# Editing a nanobody against a MoaD/ThiS family protein

The target was a MoaD/ThiS family protein from a Spirochaetota bacterium, possibly a single domain of it.

Target sequence: MQDLIKVYIELCGLSGYFSGETRISIRVSRNLASAVQEIRDLLQEKQIKTPYIMYVNDIFVQKISLDEGCTVSKGDVFKIMPVFSGG

Starting nanobody, numbered sequentially along the chain: QVQLQESGGGSVQAGGSLTLSCAASGYTDSIVVTGWFRQAPGKENEGVAAIIFDLGITTYADSVKGRFTISRDNAKDTVYLRMNSLKPEDTAIYYCASIGPELRSGKLYKYWGQGTQVTVSS

Here is the predicted structure of the unmutated complex.
């Protein structure tokens, strides 16, 4: 039985791909590494081609251990930051 | 604390090449992205190239794509910008800047070097 967790994606400069919304909610796997990949897949499905980095609750995702011990909490915020935003 | 120091700037004829270096010191393991920016006289700062460390992903401004290459040497805590086929419009002060692991105050690039001048004459 797979538990899906409601989280938010903050779309910094990318709201045009999501009908103008700057924050959307989705349901993702409890495993953090899986959730990160599910979000990356969603962004790829929306054809977002600009390079971005991802923060989970304001921490860069690659500095968080993505092993099986790391989990997603309800209401976690995944910020998607284009590398050259504002430039 | 991270300190960044650019080097390798100078004067070159159009069509020439230069390689800029961005040496990092201090808590360099905290760096997650390093990018190059440039500012020409009377113009706003613009992004030129960036490399995301753990992913190895690189990106370039359209104006330099195909001519500039960003790379990283982890052993030396140094990021390079190899600039080929230089044009007079590439004349600018070039800055390296880095992103840390925590997003504070909404600002992405927290650490900045002092800048190095690149001058391309026709």

All structures and binding effects here, however plausible, were computed rather than measured.

## 1. T59R and Y109F

In the binder's CDR2, Thr59 lay against target Pro51 and Phe84, while Tyr109 in CDR3 hydrogen-bonded to the backbone of target Val83. The model suggested that T59R with Y109F lowered affinity, so the starting design remained the template.

No reliable complex emerged. Phenylalanine lacks tyrosine's hydroxyl, and arginine brings a long, charged chain to a nonpolar patch, so either edit could have been responsible.

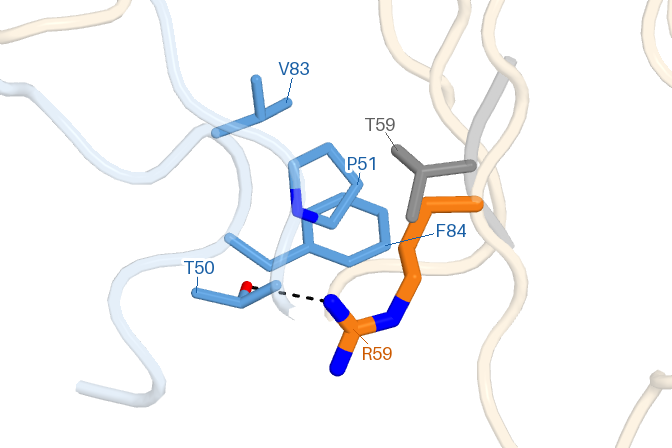
T59R near target Pro51, Val83 and Phe84, with the old side chain in gray, the new one in orange and target residues in blue. Throughout, dashed lines are the polar contacts of just the one model drawn; only those that persist from model to model count as bonds in the text.

## 2. D54S and G106E

Binder Asp54 in CDR2 grazed target Gln62, and Gly106 in CDR3 had no lasting contact. Assessed against the target, the D54S/G106E candidate showed about the same predicted affinity and was not kept.

Ser54 settled against Gln62, but Glu106 found no partner. Binder Tyr109 gained packing with target Val83 while binder Pro101 lost target Lys63, small shifts that may have cancelled.

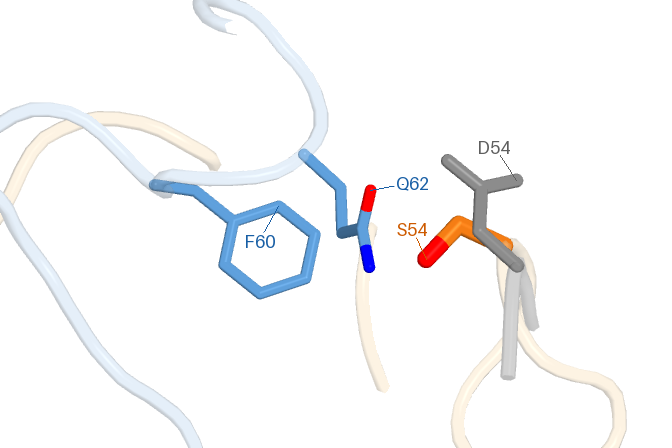
D54S beside target Phe60 and Gln62.

## 3. D54F and L103F

Binder Asp54 only brushed target Gln62. Leu103 in CDR3 sat among target Tyr55, Asp58, Lys79 and Met81, with a backbone-to-backbone hydrogen bond to Asp58. With D54F and L103F present, the binder's hold was predicted to tighten, and this candidate became the template.

Phe54 spread across target Phe60, Gln62 and Lys63, while Phe103 kept all of leucine's contacts. A ring can cover both an aromatic neighbour and the hydrocarbon stems of polar side chains, which may explain the gain, though neither edit was tested alone.

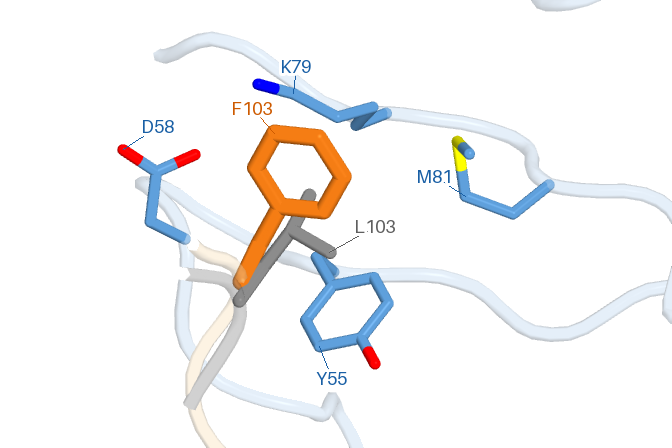
L103F among target Tyr55, Asp58, Lys79 and Met81.

## 4. F54Y and L108F

Binder Phe54 covered target Phe60, Gln62 and Lys63, and Leu108 in CDR3 touched target Met81. For F54Y with L108F, computed binding held steady, and the template stayed.

Tyr54 kept the ring's contacts and added a hydrogen bond to Lys63, and Phe108 still met Met81. However, binder Val33 lost target Val83 and binder Phe103 lost Met81, perhaps offsetting the new bond.

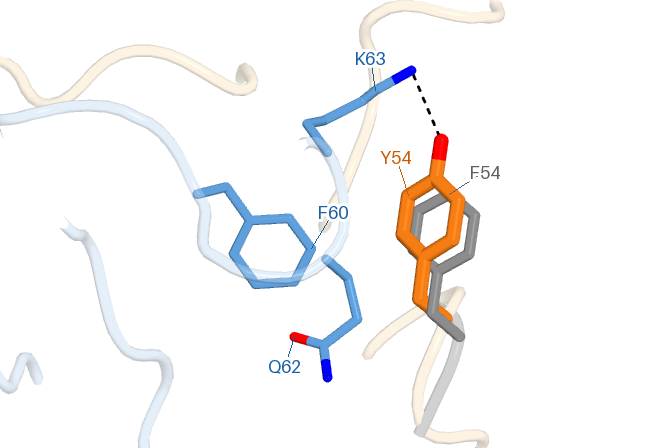
F54Y against target Phe60, Gln62 and Lys63.

## 5. I57V and Y109E

Binder Ile57 in CDR2 rested on target Pro51, and Tyr109 bonded to the backbone of target Val83. The I57V/Y109E candidate's predicted affinity decreased sharply, and it was dropped.

The model could not place this binder with confidence. Valine shortens the reach toward Pro51, and glutamate, as an anion, cannot donate a hydrogen bond as tyrosine does. Both could have mattered.

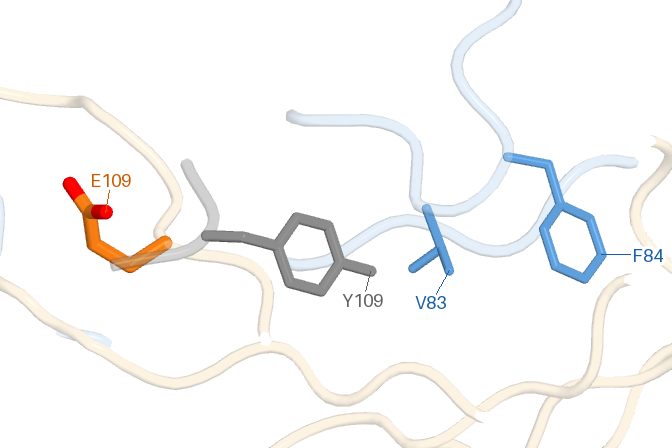
Y109E near target Val83 and Phe84.

## 6. A50I and Y109V

The methyl group of binder Ala50 in CDR2 met target Phe84, close to where Tyr109 bonded to target Val83. Once A50I and Y109V were introduced, the modelled interaction weakened greatly, leaving the template unchanged.

No dependable binding arrangement was found. Isoleucine may have crowded Phe84, while valine has neither the length nor the hydroxyl to replace tyrosine.

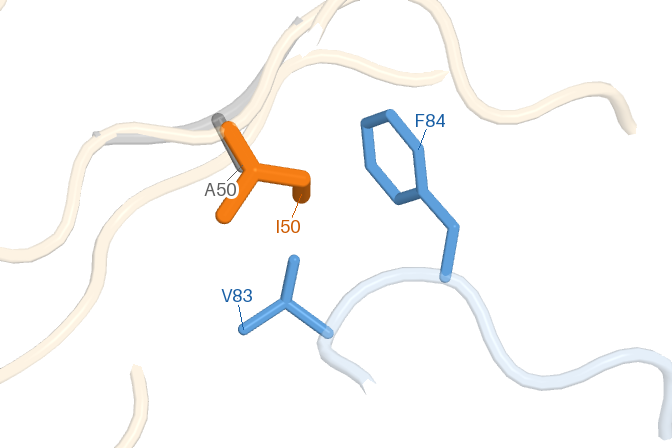
A50I near target Val83 and Phe84, with the candidate laid onto the template's pose.

## 7. I99H and Y109D

Binder Ile99 in CDR3 made a hydrophobic contact with target Ile53, and Tyr109 held the backbone of target Val83. The model suggested that I99H with Y109D left affinity far lower, so neither was carried forward.

The complex was again uncertain. Both edits put polar groups beside nonpolar target side chains, where shedding water is likely to be costly. Every Tyr109 replacement had come with another edit, so its own importance remained an inference.

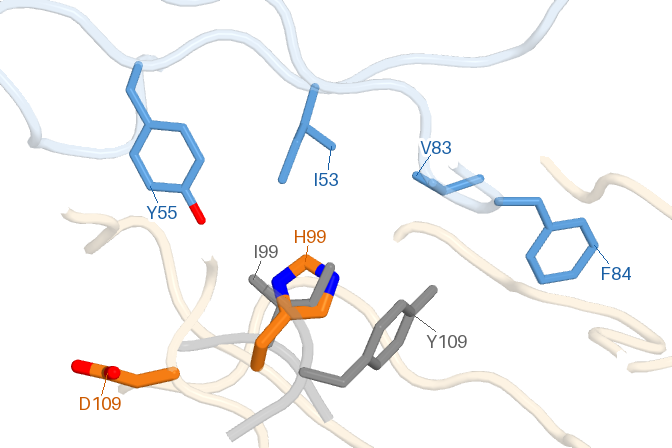
I99H and Y109D near target Ile53, Tyr55, Val83 and Phe84, with the candidate laid onto the template's pose.

## 8. E102T and G106Y

In CDR3, binder Glu102 leaned on target Ile59, and Gly106 had no steady partner. The E102T/G106Y candidate showed a gain in predicted affinity and became the template.

Tyr106 hydrogen-bonded to target Glu10 and lay against Cys12 and Met81, extending the interface across the target's strands. Thr102 only skimmed target Tyr55, Asp58 and Ile59. The new tyrosine contacts offered one explanation, but removing a negative charge near Asp58 may also have helped.

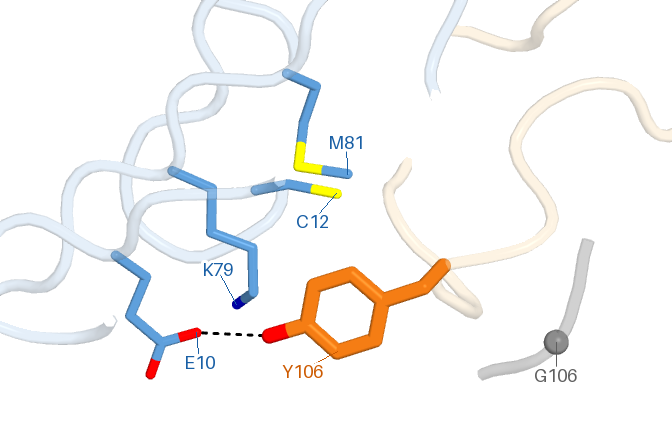
G106Y beside target Glu10, Cys12, Lys79 and Met81, with the old binder laid onto the new pose.

## 9. I52T and Y106W

Binder Ile52 in CDR2 touched target Ile53 and Val83. Tyr106 bonded to target Glu10 and covered Cys12 and Met81. With I52T and Y106W in place, the binder's grip was expected to loosen, and the template was retained.

Thr52 instead met target Phe60 and Gln62, hydrogen-bonding to the latter. Trp106 touched Cys12, Lys79 and Met81 but lost the Glu10 bond, and binder Asp29 lost its backbone hydrogen bond to target Lys63. Extra packing from binder Val33 and Leu108 apparently did not make up for these losses.

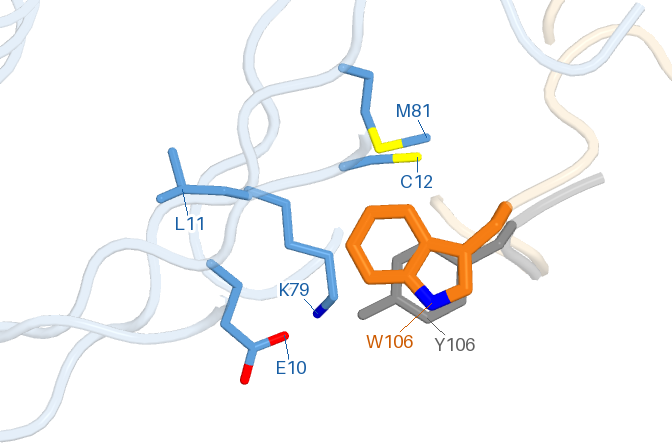
Y106W near target Glu10, Cys12, Lys79 and Met81.

## 10. V32L and I52F

Binder Val32 in CDR1 lay against target Phe60, and Ile52 against target Ile53 and Val83. For V32L with I52F, computed binding deteriorated sharply, and the candidate was set aside.

Both larger residues kept their partners, Phe52 added target Pro51, and binder Leu108 reached target Tyr55. Yet binder Asp29 lost its bond to target Lys63, and binder Tyr106 lost target Glu10 and Met81. The added bulk may have shifted the binder enough to break contacts elsewhere.

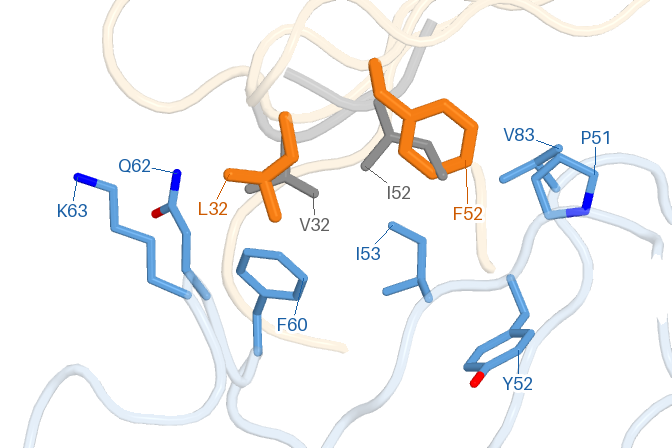
I52F and V32L near target Pro51, Ile53, Phe60, Lys63 and Val83.

## 11. V32Y and A50F

Binder Val32 and Ala50 met the rings of target Phe60 and Phe84, respectively. The V32Y/A50F candidate's predicted affinity fell steeply, so the template stood.

No trustworthy complex was obtained. As with the earlier enlargements at these positions, crowding was plausible, although neither site was edited alone.

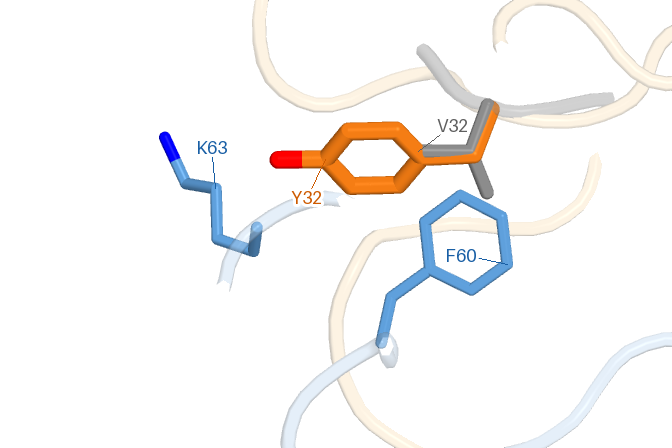
V32Y near target Phe60 and Lys63.

## 12. I57L

Binder Ile57 rested on target Pro51. Once I57L was introduced, the modelled interaction weakened, and the edit was discarded.

Leu57 made no sustained contact. Binder Phe37, Phe54 and Pro101 also lost target Phe84, Phe60 and Lys63, respectively. Leucine matches isoleucine in size but branches farther from the backbone, so exact shape seemed to matter here.

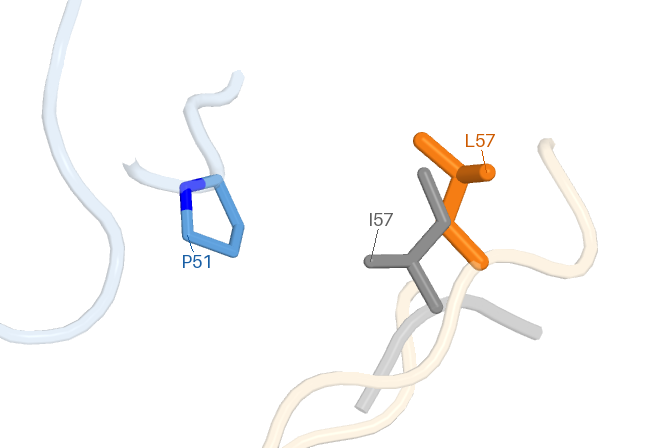
I57L beside target Pro51.

## 13. I99F and T102S

Binder Ile99 touched target Ile53, while Thr102 lightly met target Tyr55, Asp58 and Ile59. The model suggested much lower affinity with I99F and T102S, and the template was kept.

The binder's placement was unresolved. Serine removed only a methyl from a marginal contact, making position 99 the likelier cause. Rings, whether histidine or phenylalanine, may fit poorly against Ile53.

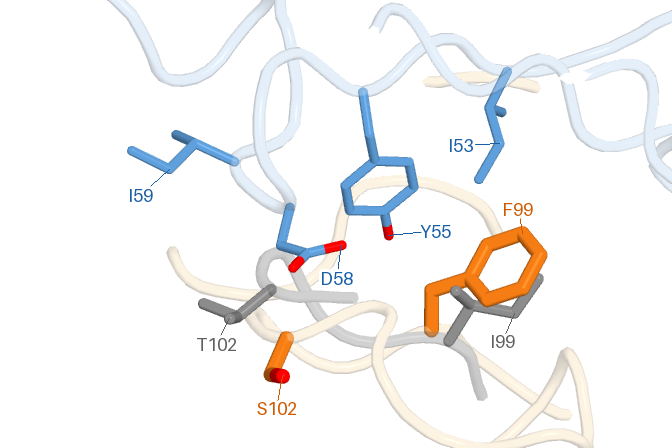
I99F and T102S near target Ile53, Tyr55, Asp58 and Ile59.

## 14. P101D

Binder Pro101 in CDR3 touched target Lys63 and shared a backbone-to-backbone hydrogen bond with target Phe60. Assessed against the target, P101D gave a gain in predicted affinity and became the template.

Asp101 preserved both interactions and added a salt bridge to Lys63, which sits in a helix. The gain belonged to this edit alone, and probably came from pairing the charges while keeping the backbone bond.

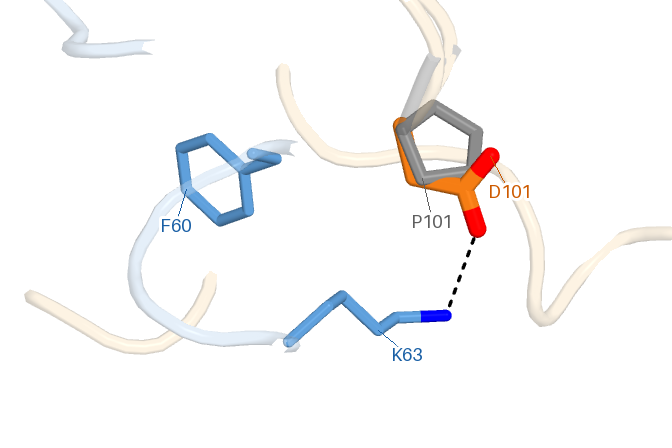
P101D beside target Phe60 and Lys63.

## 15. G100P and L108A

In CDR3, the backbone of binder Gly100 hydrogen-bonded to target Tyr55, and Leu108 touched target Met81. With G100P and L108A present, the predicted hold was about the same, so the template stayed.

Pro100 kept the bond and Ala108 still reached Met81. With alanine tolerated here and phenylalanine earlier, side-chain size at 108 appeared to matter little.

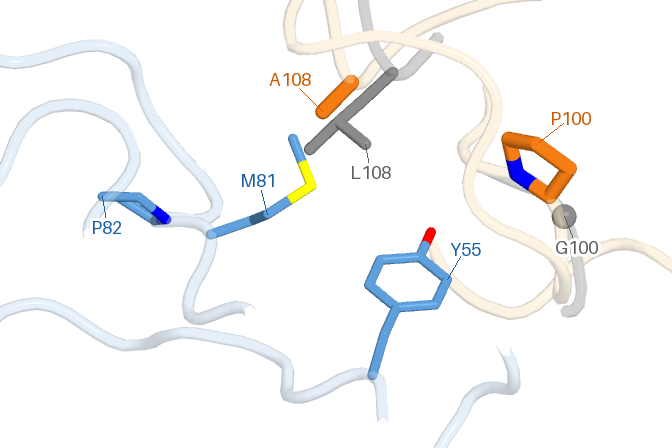
L108A and G100P near target Tyr55, Met81 and Pro82.

## 16. L108A and K110D

Binder Leu108 met target Met81, whereas Lys110 in CDR3 had no persistent contact. For L108A with K110D, computed binding was essentially level, and neither edit was adopted.

Ala108 only grazed Met81, and binder Tyr106 picked up target Lys79. Asp110 stayed clear of the target, which probably explained why reversing the charge made little difference.

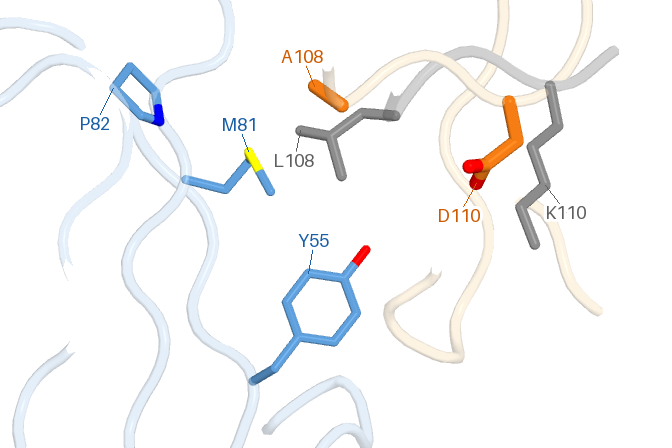
L108A and K110D, with target Tyr55, Met81 and Pro82.

## 17. I52D

Binder Ile52 sat against target Ile53 and Val83. The I52D candidate's predicted affinity decreased greatly, and the template was retained.

Asp52 made only faint contact with target Ile53 and Phe60. Binder Val33 lost Ile53 and Val83, and binder Leu55 lost target Gln62, although binder Leu108 gained Ile53. A charge probably disrupted this hydrophobic cluster. Together with the threonine and phenylalanine candidates, this pointed to a need for a medium-sized aliphatic side chain.

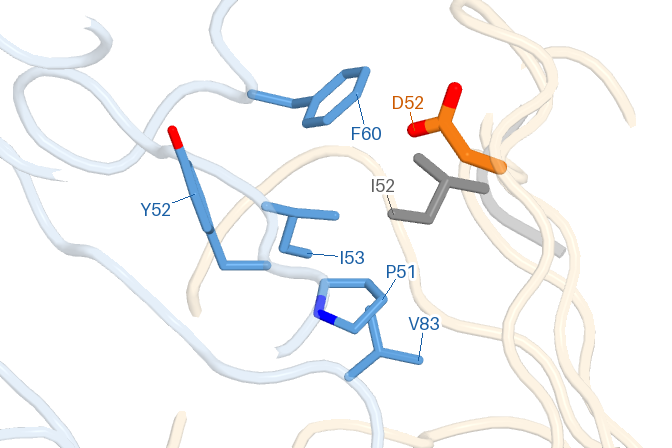
I52D near target Pro51, Ile53, Phe60 and Val83.

## 18. G100P

Binder Gly100 bonded through its backbone to target Tyr55. Once G100P was introduced alone, the modelled interaction persisted at about the same strength, and the edit was not kept.

The bond survived, though binder Val33 lost target Val83 and binder Ile57 lost target Pro51. A backbone contact can outlast a side-chain change, and the loop apparently did not need glycine's flexibility.

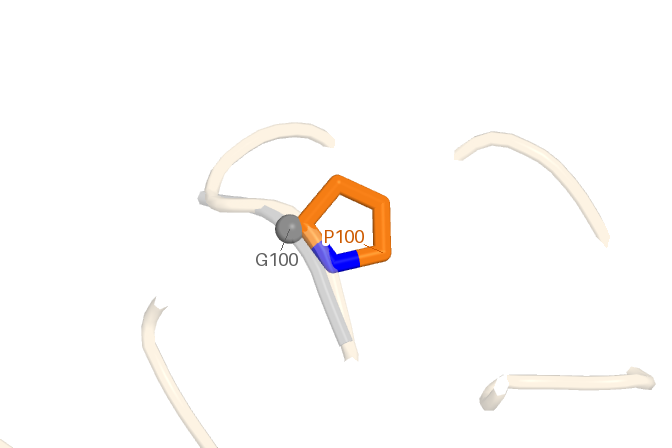
G100P, with no target residue close enough to be drawn.

## 19. V33K and F54S

Binder Val33 in CDR1 touched target Ile53 and Val83, and Phe54 covered target Phe60, Gln62 and Lys63. The model suggested that V33K with F54S left affinity far lower, and the candidate was dropped.

No convincing complex resulted. Lysine brought a charge to the hydrophobic cluster while serine gave up the ring's broad contact, and their effects could not be separated.

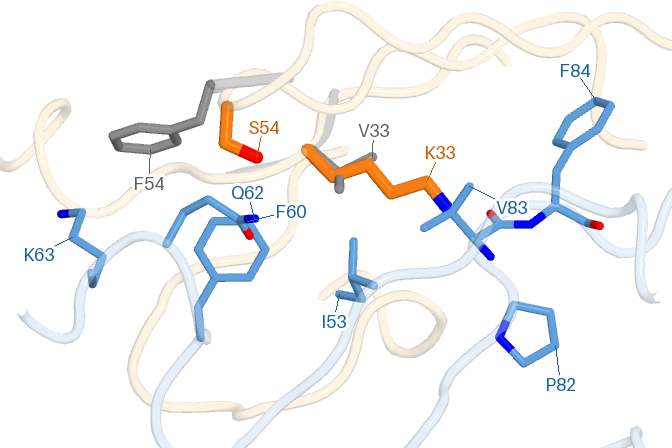
F54S and V33K near target Ile53, Phe60, Gln62, Lys63 and Val83, with the candidate laid onto the template's pose.

## The final design

Candidate 14 was the best overall, carrying D54F, P101D, E102T, L103F and G106Y. It was predicted to bind far better than the starting nanobody, with moderate confidence in the modelled interface.

Final sequence: QVQLQESGGGSVQAGGSLTLSCAASGYTDSIVVTGWFRQAPGKENEGVAAIIFFLGITTYADSVKGRFTISRDNAKDTVYLRMNSLKPEDTAIYYCASIGDTFRSYKLYKYWGQGTQVTVSS

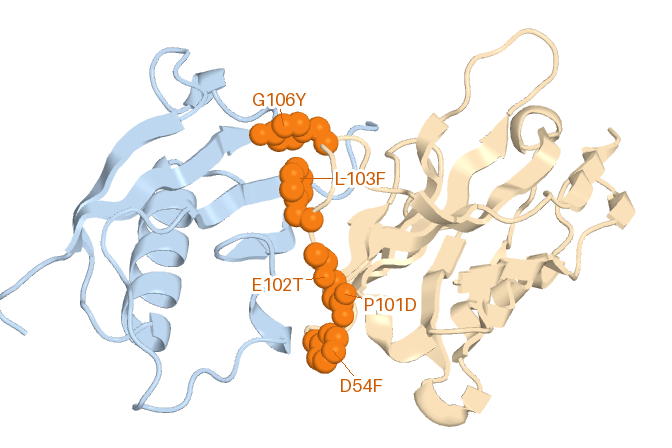
The final complex, with the target in pale blue, the binder in pale orange and side chains that differ from the start as orange spheres.

## What the target wanted from a binder

The predictions favored closely fitted, mostly aliphatic side chains against target Pro51, Ile53, Val83 and Phe84. Binder Val33, Ala50, Ile52, Ile57, Thr59 and Ile99 supplied these, with Val32 against target Phe60. Binder Asp29, Gly100, Asp101, Phe103 and Tyr109 added hydrogen bonds involving backbone atoms.

Predicted gains came around that core: an acid at binder 101 facing target Lys63 and, in paired edits, an aromatic ring at 54 over target Phe60, Gln62 and Lys63, and tyrosine at 106 reaching target Glu10, Cys12 and Met81. Phe103 and Thr102 accompanied those gains, while binder positions 100, 108 and 110 tolerated the edits tried.

The predictions argued against charge or extra bulk in the hydrophobic core, reshaping binder Ile57, and replacing binder Tyr109. Of these cautions, only those against I52D and I57L rested on single edits.